# Fitting a nanobody to steroid delta-isomerase

An aspartate stood out at this site on steroid delta-isomerase, an acidic side chain beside a largely greasy pocket. Our nanobody began with a tryptophan hydrogen-bonded to it.

Here was the target: MPSHEQKVAVVQAYIDAFAKGDPAAVAALFAPGASVEDPVGTGAHVGHDAILAFYTESMKTGAKLKLEGPVRTAGDYAAFAFSVSLAFKDTARIDVIDTFRFNEDGKVVEMRAYFGPNNMQGM

And here was the starting nanobody: QLQLVESGGGLVQAGGSMRLSCAASGTISELVVGWHRQAPGKQRELVAKIFLWSIHYDDSVKGRFTISRDNTKNTVYLQMNSLKVEDTAVYYCAARRVEERRYSYWGQGTQVTVSS

This is the structural model for those sequences.
Amino acid sequence: MPSHEQKVAVVQAYIDAFAKGDPAAVAALFAPGASVEDPVGTGAHVGHDAILAFYTESMKTGAKLKLEGPVRTAGDYAAFAFSVSLAFKDTARIDVIDTFRFNEDGKVVEMRAYFGPNNMQGM
Amino acid sequence: QLQLVESGGGLVQAGGSMRLSCAASGTISELVVGWHRQAPGKQRELVAKIFLWSIHYDDSVKGRFTISRDNTKNTVYLQMNSLKVEDTAVYYCAARRVEERRYSYWGQGTQVTVSS
């Protein structure tokens, strides 16, 4: 299992990839059969091609992520709070919690994003 | 009440392309917007949906159709490429809140006919 430091490094790589607009860098963090649900309740994207397509599309919004506090880790998981700004709407702020579940090789096997209408401002 | 108006449908030959538009009367940036279709004698089916940065496609259209959104115009698009006769249907734009399971707002539909 990855260490706390290794999990934090993956979270930072995820955030950095959005700063660079690099969806392939995000997809590389995931295991081949991994799933992404963002936000929860909208259906999962499963497998490398679906995950790459999802992040390619999401980065067209110009989304930038700002970590809001420390990354929490426990067992196979990391959880982190962050805010999202959008290039097309400079007043927008979305407050999100993501969870990552890791495999033994330190790849993400499951990502779930938590936010709803009460976490969205300036839209 | 939020209103949705589809446009861009018509007749196209198989292998061709067509772009549908769904104009909303108000802000849709916080809504799930889906394109649905209903072929004669068949049940309505979800084709594609978009919510913020999250996009999903039905397997029958994956790789051929692209959903996109222009938040400044409150408009959602469906770009349909490599059209097949089987894509012939009335196409509906619909919207819902993310926490709801049913679409609450529906357009009147636009006919797409793909001829061989």
């Amino acid at each position: 299992m990855p260490s706390h430091e290794q999990k934090v490094a993956v979270v930072q790589a995820y955030i950095d990839a959005f700063a660079k607009g690099d969806p392939a860098a995000v997809a590389a963090l995931f295991a081949p059969g991994a799933s992404v649900e963002d936000p929860v309740g909208t259906g999962a994207h499963v497998g490398h091609d679906a995950i790459l397509a999802f992040y390619t599309e999401s980065m067209k919004t110009g989304a930038k992520l700002k970590l809001e506090g420390p990354v929490r880790t426990a067992g196979d998981y990391a959880a982190f709070a962050f805010s999202v700004s959008l290039a097309f709407k400079d007043t927008a702020r979305i407050d999100v919690i993501d969870t990552f579940r890791f495999n033994e090789d330190g790849k993400v096997v499951e990502m779930r994003a938590y936010f709803g209408p009460n976490n969205m401002q300036g839209m | 009440q939020l209103q949705l108006v589809e446009s861009g449908g018509g007749l196209v030959q198989a292998g061709g392309s067509m772009r549908l538009s769904c104009a909303a009367s108000g802000t849709i940036s916080e809504l799930v917007v889906g394109w649905h279709r209903q072929a004669p004698g068949k049940q309505r089916e979800l084709v594609a949906k978009i919510f913020l940065w999250s996009i999903h496609y039905d397997d029958s259209v994956k790789g051929r159709f692209t959903i996109s959104r222009d938040n400044t115009k409150n408009t959602v698009y469906l770009q349909m490429n490599s059209l097949k006769v089987e894509d012939t249907a009335v196409y509906y734009c619909a919207a819902r809140r993310v926490e709801e399971r049913r679409y609450s707002y529906w357009g009147q539909g636009t006919q797409v006919t793909v001829s061989s």

Nobody measured binding here; every structure and outcome came from a computational prediction. Numbering ran sequentially along each chain, with no antibody scheme, and residues are the nanobody's unless I call them the target's.

That tryptophan, W53, met the target's D38 from CDR2, which supplied most of the starting interface. Each variant was built on and compared with the best design so far, the parent.

## E30D and V98L

Due to E30D and V98L, the predicted interaction was reinforced. In CDR1, E30 had rested against the target's M120 and M123, whereas the shorter aspartate only grazed the former. In CDR3, leucine kept valine's contact with the target's P117 and reached its P39 too. The added hydrophobic contact may have outweighed packing lost by L52 and W53, though neither mutation was tested alone. Both were carried forward.

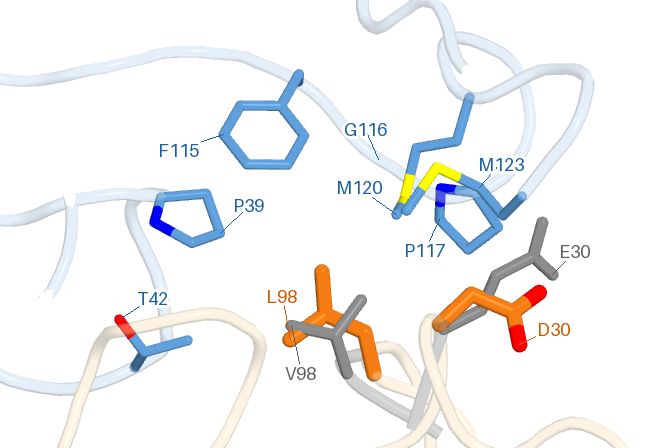
V98L and E30D, with old side chains gray, new ones orange, and target residues, including P39, P117 and M120, blue. Dashes in these pictures mark polar contacts in a single prediction; a bond that most other predictions lack is treated as absent in the text.

## S29G and H56Y

With S29G and H56Y applied, binding was predicted to be reduced. Position 29, in CDR1, lost its hydrogen bond to the target's M123 backbone. H56, in CDR2, had bonded to the target's backbone at T42 and G43 and leaned on its H45. Tyrosine, perhaps too bulky for that loop, found no lasting contact. The parent stayed.

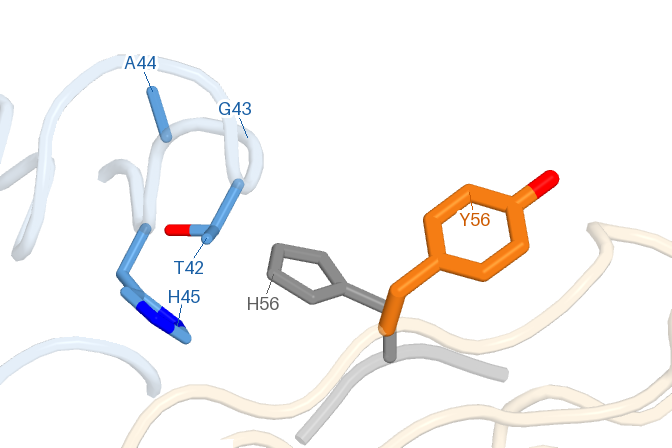
H56Y beside the target's T42, G43 and H45.

## F51V and S54Y

In the presence of F51V and S54Y, modelled binding appeared greatly diminished. In the parent's CDR2, F51 lay against the target's P39, F115 and M120, and S54 bonded to its H45. The variant could not be placed reliably, so lost aromatic packing and crowding by tyrosine were only possible explanations. Both mutations were dropped.

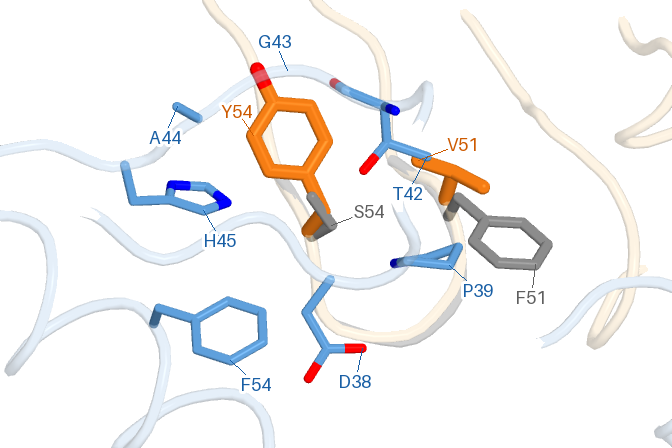
S54Y and F51V laid onto the parent's pose, near the target's D38, P39 and H45.

## K49I and E99D

For K49I and E99D, the computed binding outlook was likely neutral. Isoleucine gave up lysine's faint contact between CDR2 and the target's T42, while in CDR3, aspartate settled against the target's P117, which glutamate had only brushed. L98 gained packing and L52 lost some, so small shifts may have cancelled. The parent was retained.

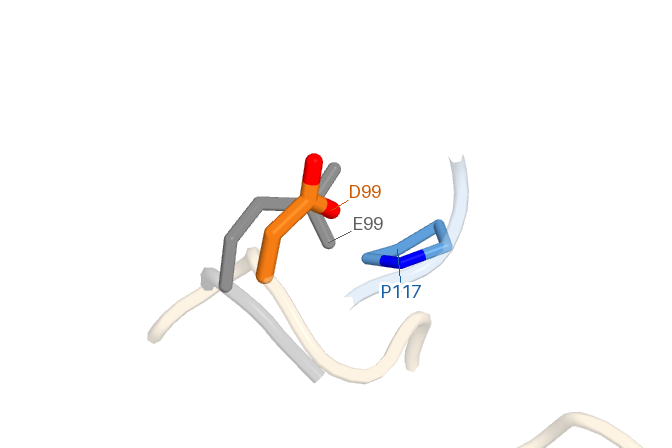
E99D next to the target's P117.

## L52F and R97N

Due to L52F and R97N, the modelled interaction was undermined. L52, in CDR2, had touched the target's F115 and M120; phenylalanine met its I94, M120 and M123. Position 97, in CDR3, had no persistent contact either way. S29 lost its hydrogen bond and S54 gained another, so the contacts did not clearly explain the decline. The pair was set aside.

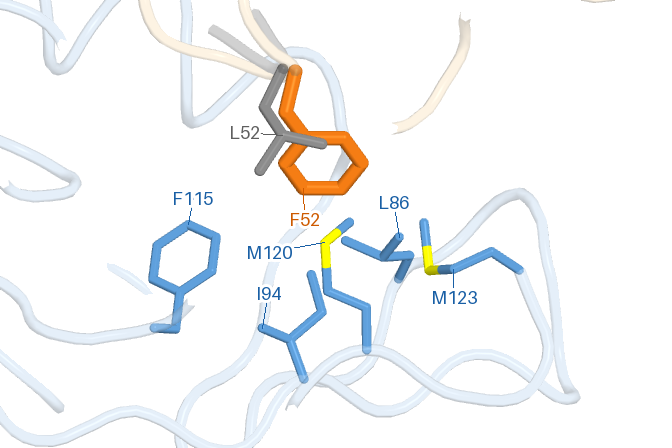
L52F among the target's I94, F115, M120 and M123.

## H56N and L98V

With H56N and L98V applied, binding was expected to weaken. Asparagine kept the bond to the target's T42 backbone but lost histidine's hold on its G43 and H45. Valine retained the target's P117 and let go of its P39. Both smaller side chains seemed to cover less of the loop, and the parent stood.

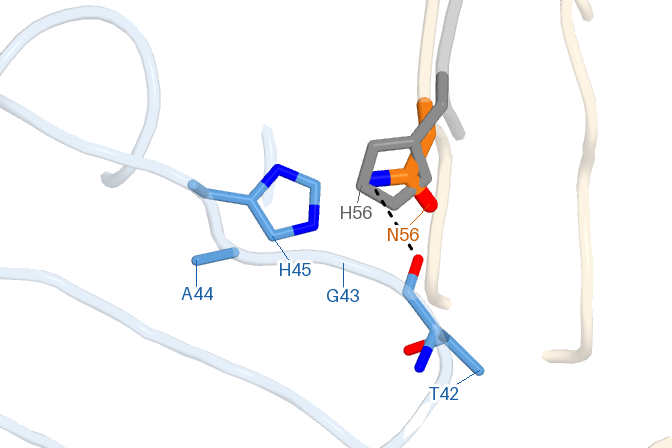
H56N alongside the target's loop from T42 to H45.

## K49S and L52F

In the presence of K49S and L52F, predicted binding appeared enhanced. Serine gave up only a glancing contact with the target's T42. This time, phenylalanine kept leucine's partners, the target's F115 and M120, and added its L86, I94 and M123. The larger ring plausibly filled this hydrophobic pocket better.

Notice, though, that L52F had fared worse alongside R97N, so its companion mattered. This variant became the parent, now carrying E30D, K49S, L52F and V98L.

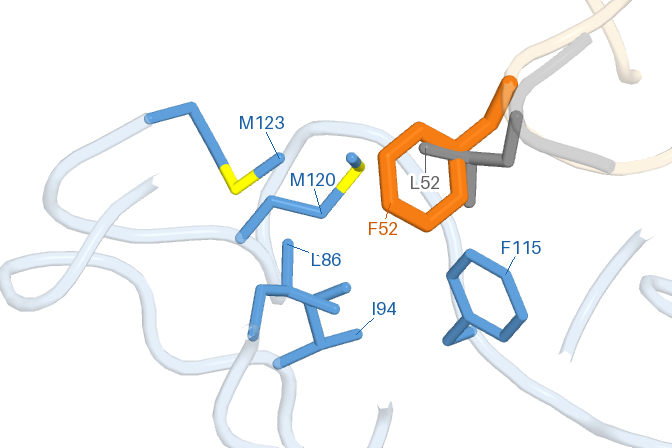
L52F with the target's L86, I94, F115, M120 and M123.

## F52V and I55L

The predicted outlook for F52V and I55L was strongly negative. Valine merely skimmed the target's T61, I94 and M120, while position 55, also in CDR2, stayed against the target's E57. An underfilled pocket seemed the likelier cause. Neither mutation was kept.

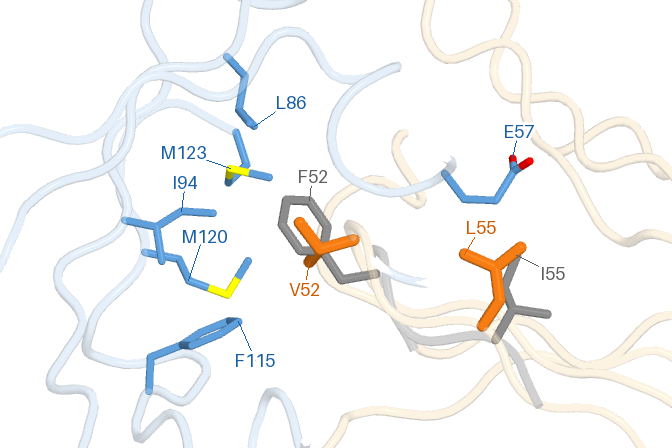
F52V and I55L near the target's E57, I94 and M120.

## H56D and R96K

Due to H56D and R96K, the computed interaction was severely undermined. No dependable pose emerged. In the parent, H56 gripped the target's T42, G43 and H45, and R96, in CDR3, bonded to its G41 backbone. Aspartate probably could not replace histidine as a hydrogen-bond donor, and lysine may have lacked arginine's reach. The parent remained.

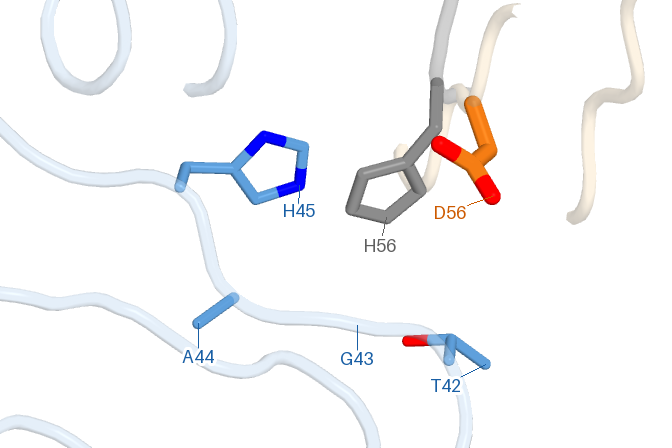
H56D by the target's T42, G43 and H45.

## D30A and R96I

With D30A and R96I applied, predicted binding fell sharply. D30 had rested on the target's P117, and isoleucine had no side-chain donor to replace arginine's bond to the target's G41. Either loss could have mattered, but the complex was too uncertain to tell. Both mutations were discarded.

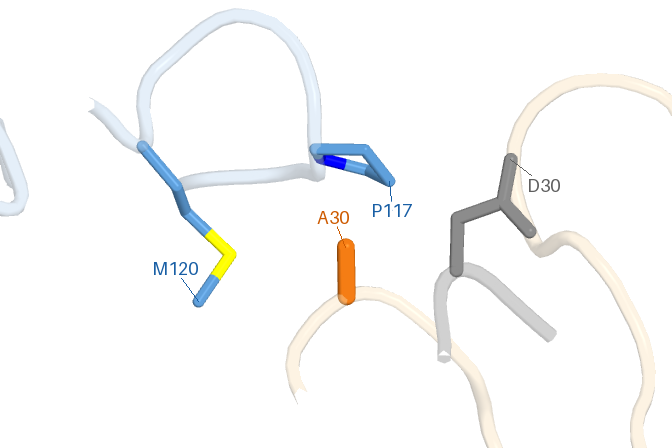
D30A beside the target's P117 and M120.

## I55F and L98G

In the presence of I55F and L98G, modelled binding appeared much weaker. I55 had lain against the target's E57, and L98 against its P39 and G41. Glycine removed that hydrophobic side chain and may have loosened CDR3, although no trustworthy pose was available to check. The parent was unchanged.

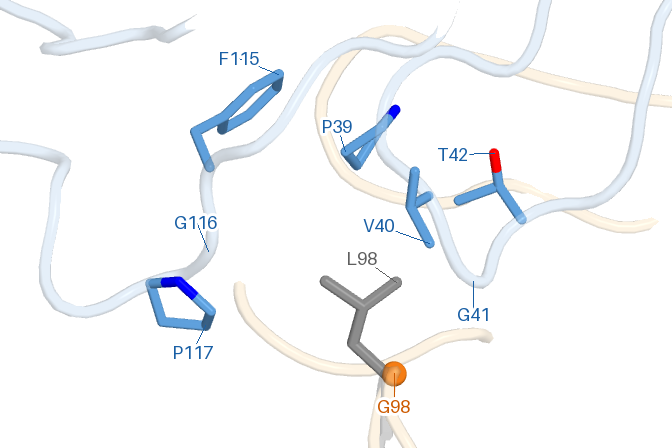
L98G superimposed on the parent's pose, near the target's P39 and G41.

## F51S and H56D

For F51S and H56D, the computed outlook was far poorer. The variant found no convincing placement. F51 had covered the target's P39 and T42, and H56 had held the same loop farther along, so trading both rings for small polar groups presumably left it unsupported. Neither went forward.

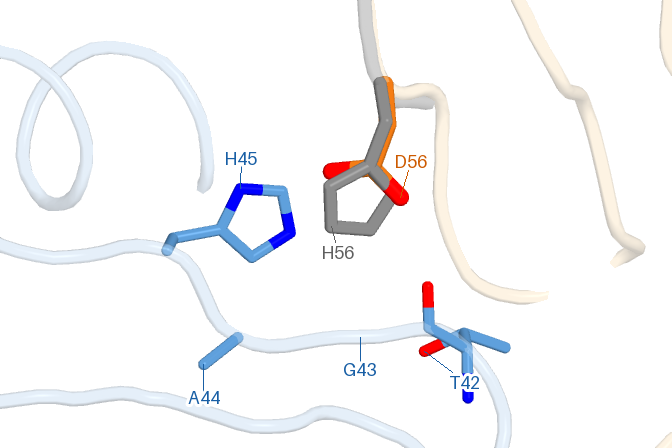
H56D laid onto the parent's pose, beside the target's T42 to H45.

## S54Q and H56R

Due to S54Q and H56R, the predicted interaction was badly weakened. In this parent, S54 bonded to the target's D38 backbone and its T42, close to the bonds made by H56. Longer side chains may have overshot these nearby partners, though their own contacts could not be established. The parent stayed.

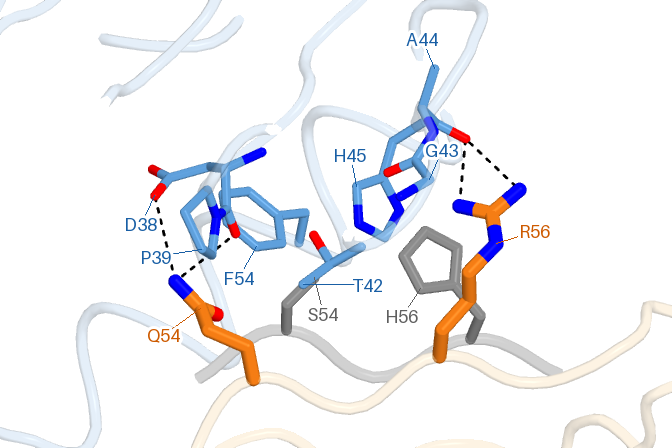
H56R and S54Q with the target's D38, T42, G43 and H45.

## D30A and S54L

With D30A and S54L applied, binding was expected to be greatly reduced. Alanine trimmed the side chain that had met the target's P117, and leucine replaced serine's hydroxyl with hydrocarbon bulk. That probably suited the polar niche by the target's D38 and T42 poorly, but the pose was unresolved. The pair was dropped.

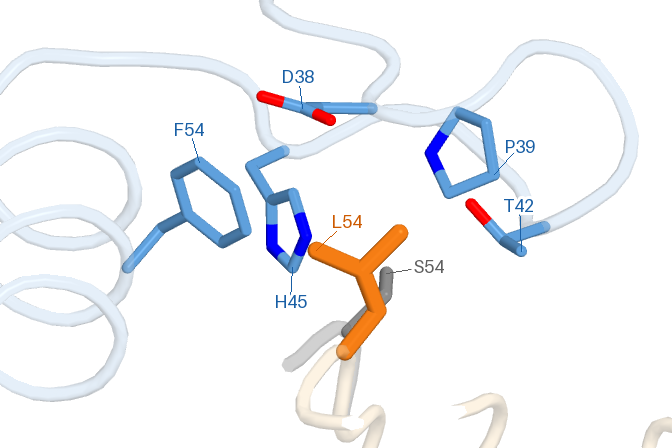
S54L placed on the parent's pose, near the target's D38 and T42.

## H56L and L98W

In the presence of H56L and L98W, computed binding appeared severely diminished. Leucine could not reproduce histidine's side-chain hydrogen bonds, and tryptophan may have been too large for the spot beside the target's P39 and G41. Without a credible pose, the cause remained open. The parent held.

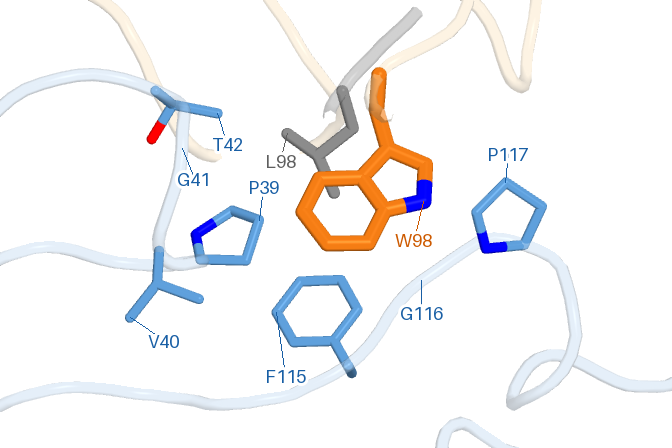
L98W among the target's P39, G41 and P117.

## D30L and L98G

The modelled outlook for D30L and L98G was heavily unfavorable. The parent had used these positions to touch the target's P117, P39 and G41, and the variant had no well-defined placement. Extra hydrophobicity in CDR1 apparently offered no rescue for a design stripped of L98. Neither mutation was adopted.

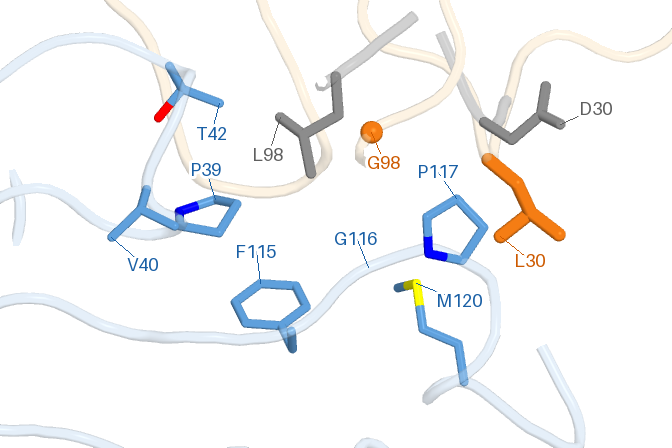
L98G and D30L near the target's P39, P117 and M120.

## F51H and S54G

Due to F51H and S54G, the predicted interaction was deeply undermined. Histidine offered a more polar ring where F51 had met the target's P39 and T42, and glycine removed serine's hydroxyl. The pose was uncertain, but keeping a ring at 51 and a small residue at 54 seemed insufficient. The parent was retained.

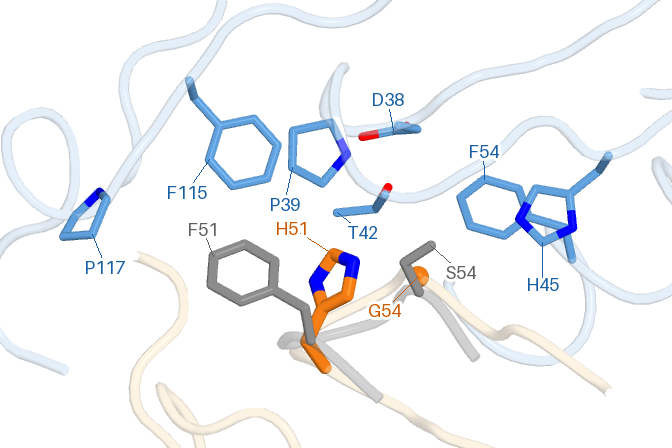
S54G and F51H beside the target's D38, P39 and T42.

## F52L and L98V

With F52L and L98V applied, modelled binding dropped steeply. Both restored starting residues. Leucine kept the target's I94, F115 and M120 but lost its L86 and M123, while valine traded the target's P39 and G41 for its P117. Shorter reach at both positions was a plausible cause, and the parent stood.

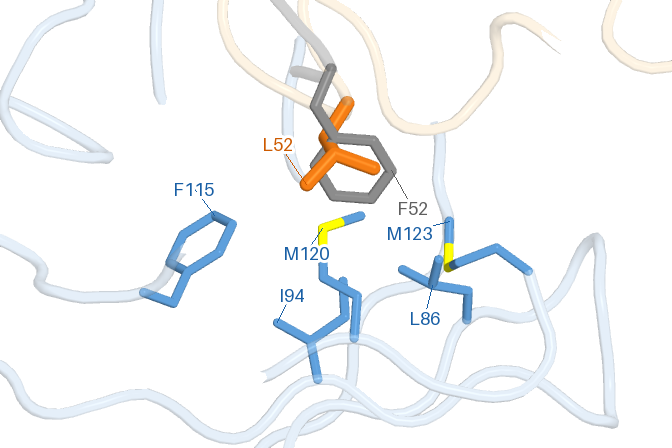
F52L amid the target's L86, I94, F115, M120 and M123.

## H56N and L98V on the newer parent

In the presence of H56N and L98V, predicted binding appeared greatly diminished. Asparagine bonded to the target's T42 backbone and its H45, but lost histidine's packing and the bond to the target's G43. Valine kept the target's G41 without its P39, and F52 slipped off the target's F115. The surviving hydrogen bonds apparently could not compensate, and neither mutation was kept.

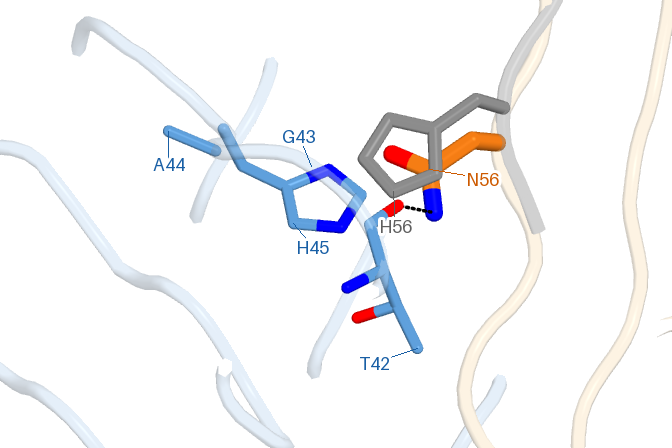
H56N next to the target's T42, G43 and H45.

## What this target wanted

The best design carried E30D, K49S, L52F and V98L. It was predicted to bind far better than the start, with moderate confidence in the modelled interface.

Here was its sequence: QLQLVESGGGLVQAGGSMRLSCAASGTISDLVVGWHRQAPGKQRELVASIFFWSIHYDDSVKGRFTISRDNTKNTVYLQMNSLKVEDTAVYYCAARRLEERRYSYWGQGTQVTVSS

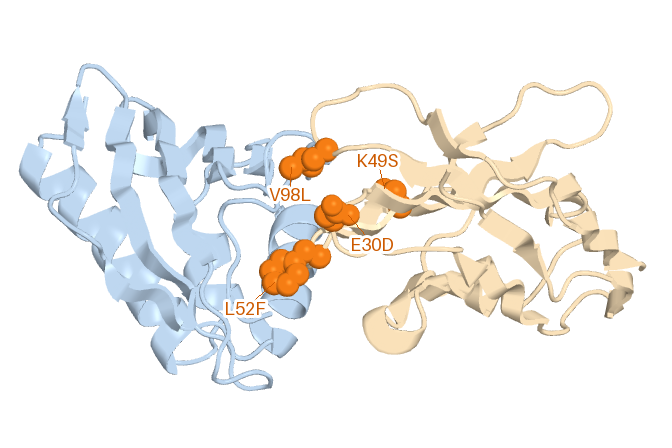
The whole final complex, with the target pale blue, the nanobody pale orange, and side chains changed from the start as orange spheres.

So what should you take away? Mutations always came in pairs, so each lesson about a single position was an inference.

In the pocket, the predictions favored aromatic bulk. F52 spanned the target's L86, I94, F115, M120 and M123, although its benefit depended on the accompanying mutation. Beside it, W53 bonded to the target's D38, but was never varied.

Along the target's loop from D38 to H45, they favored closely fitted hydrogen bonding: a small hydroxyl at S54, histidine's ring at H56, and probably arginine at R96. They also favored hydrophobic cover for the target's P39, from the aromatic F51 and the medium-sized L98. The evidence for D30 and I55 was less direct, and position 49 did not need its lysine.

The predictions argued against shrinking F52, making F51 smaller or more polar, enlarging S54 or removing its hydroxyl, and moving L98 to either a smaller or a much larger residue. Most consistently, they favored keeping H56, since every variant that replaced it fared worse.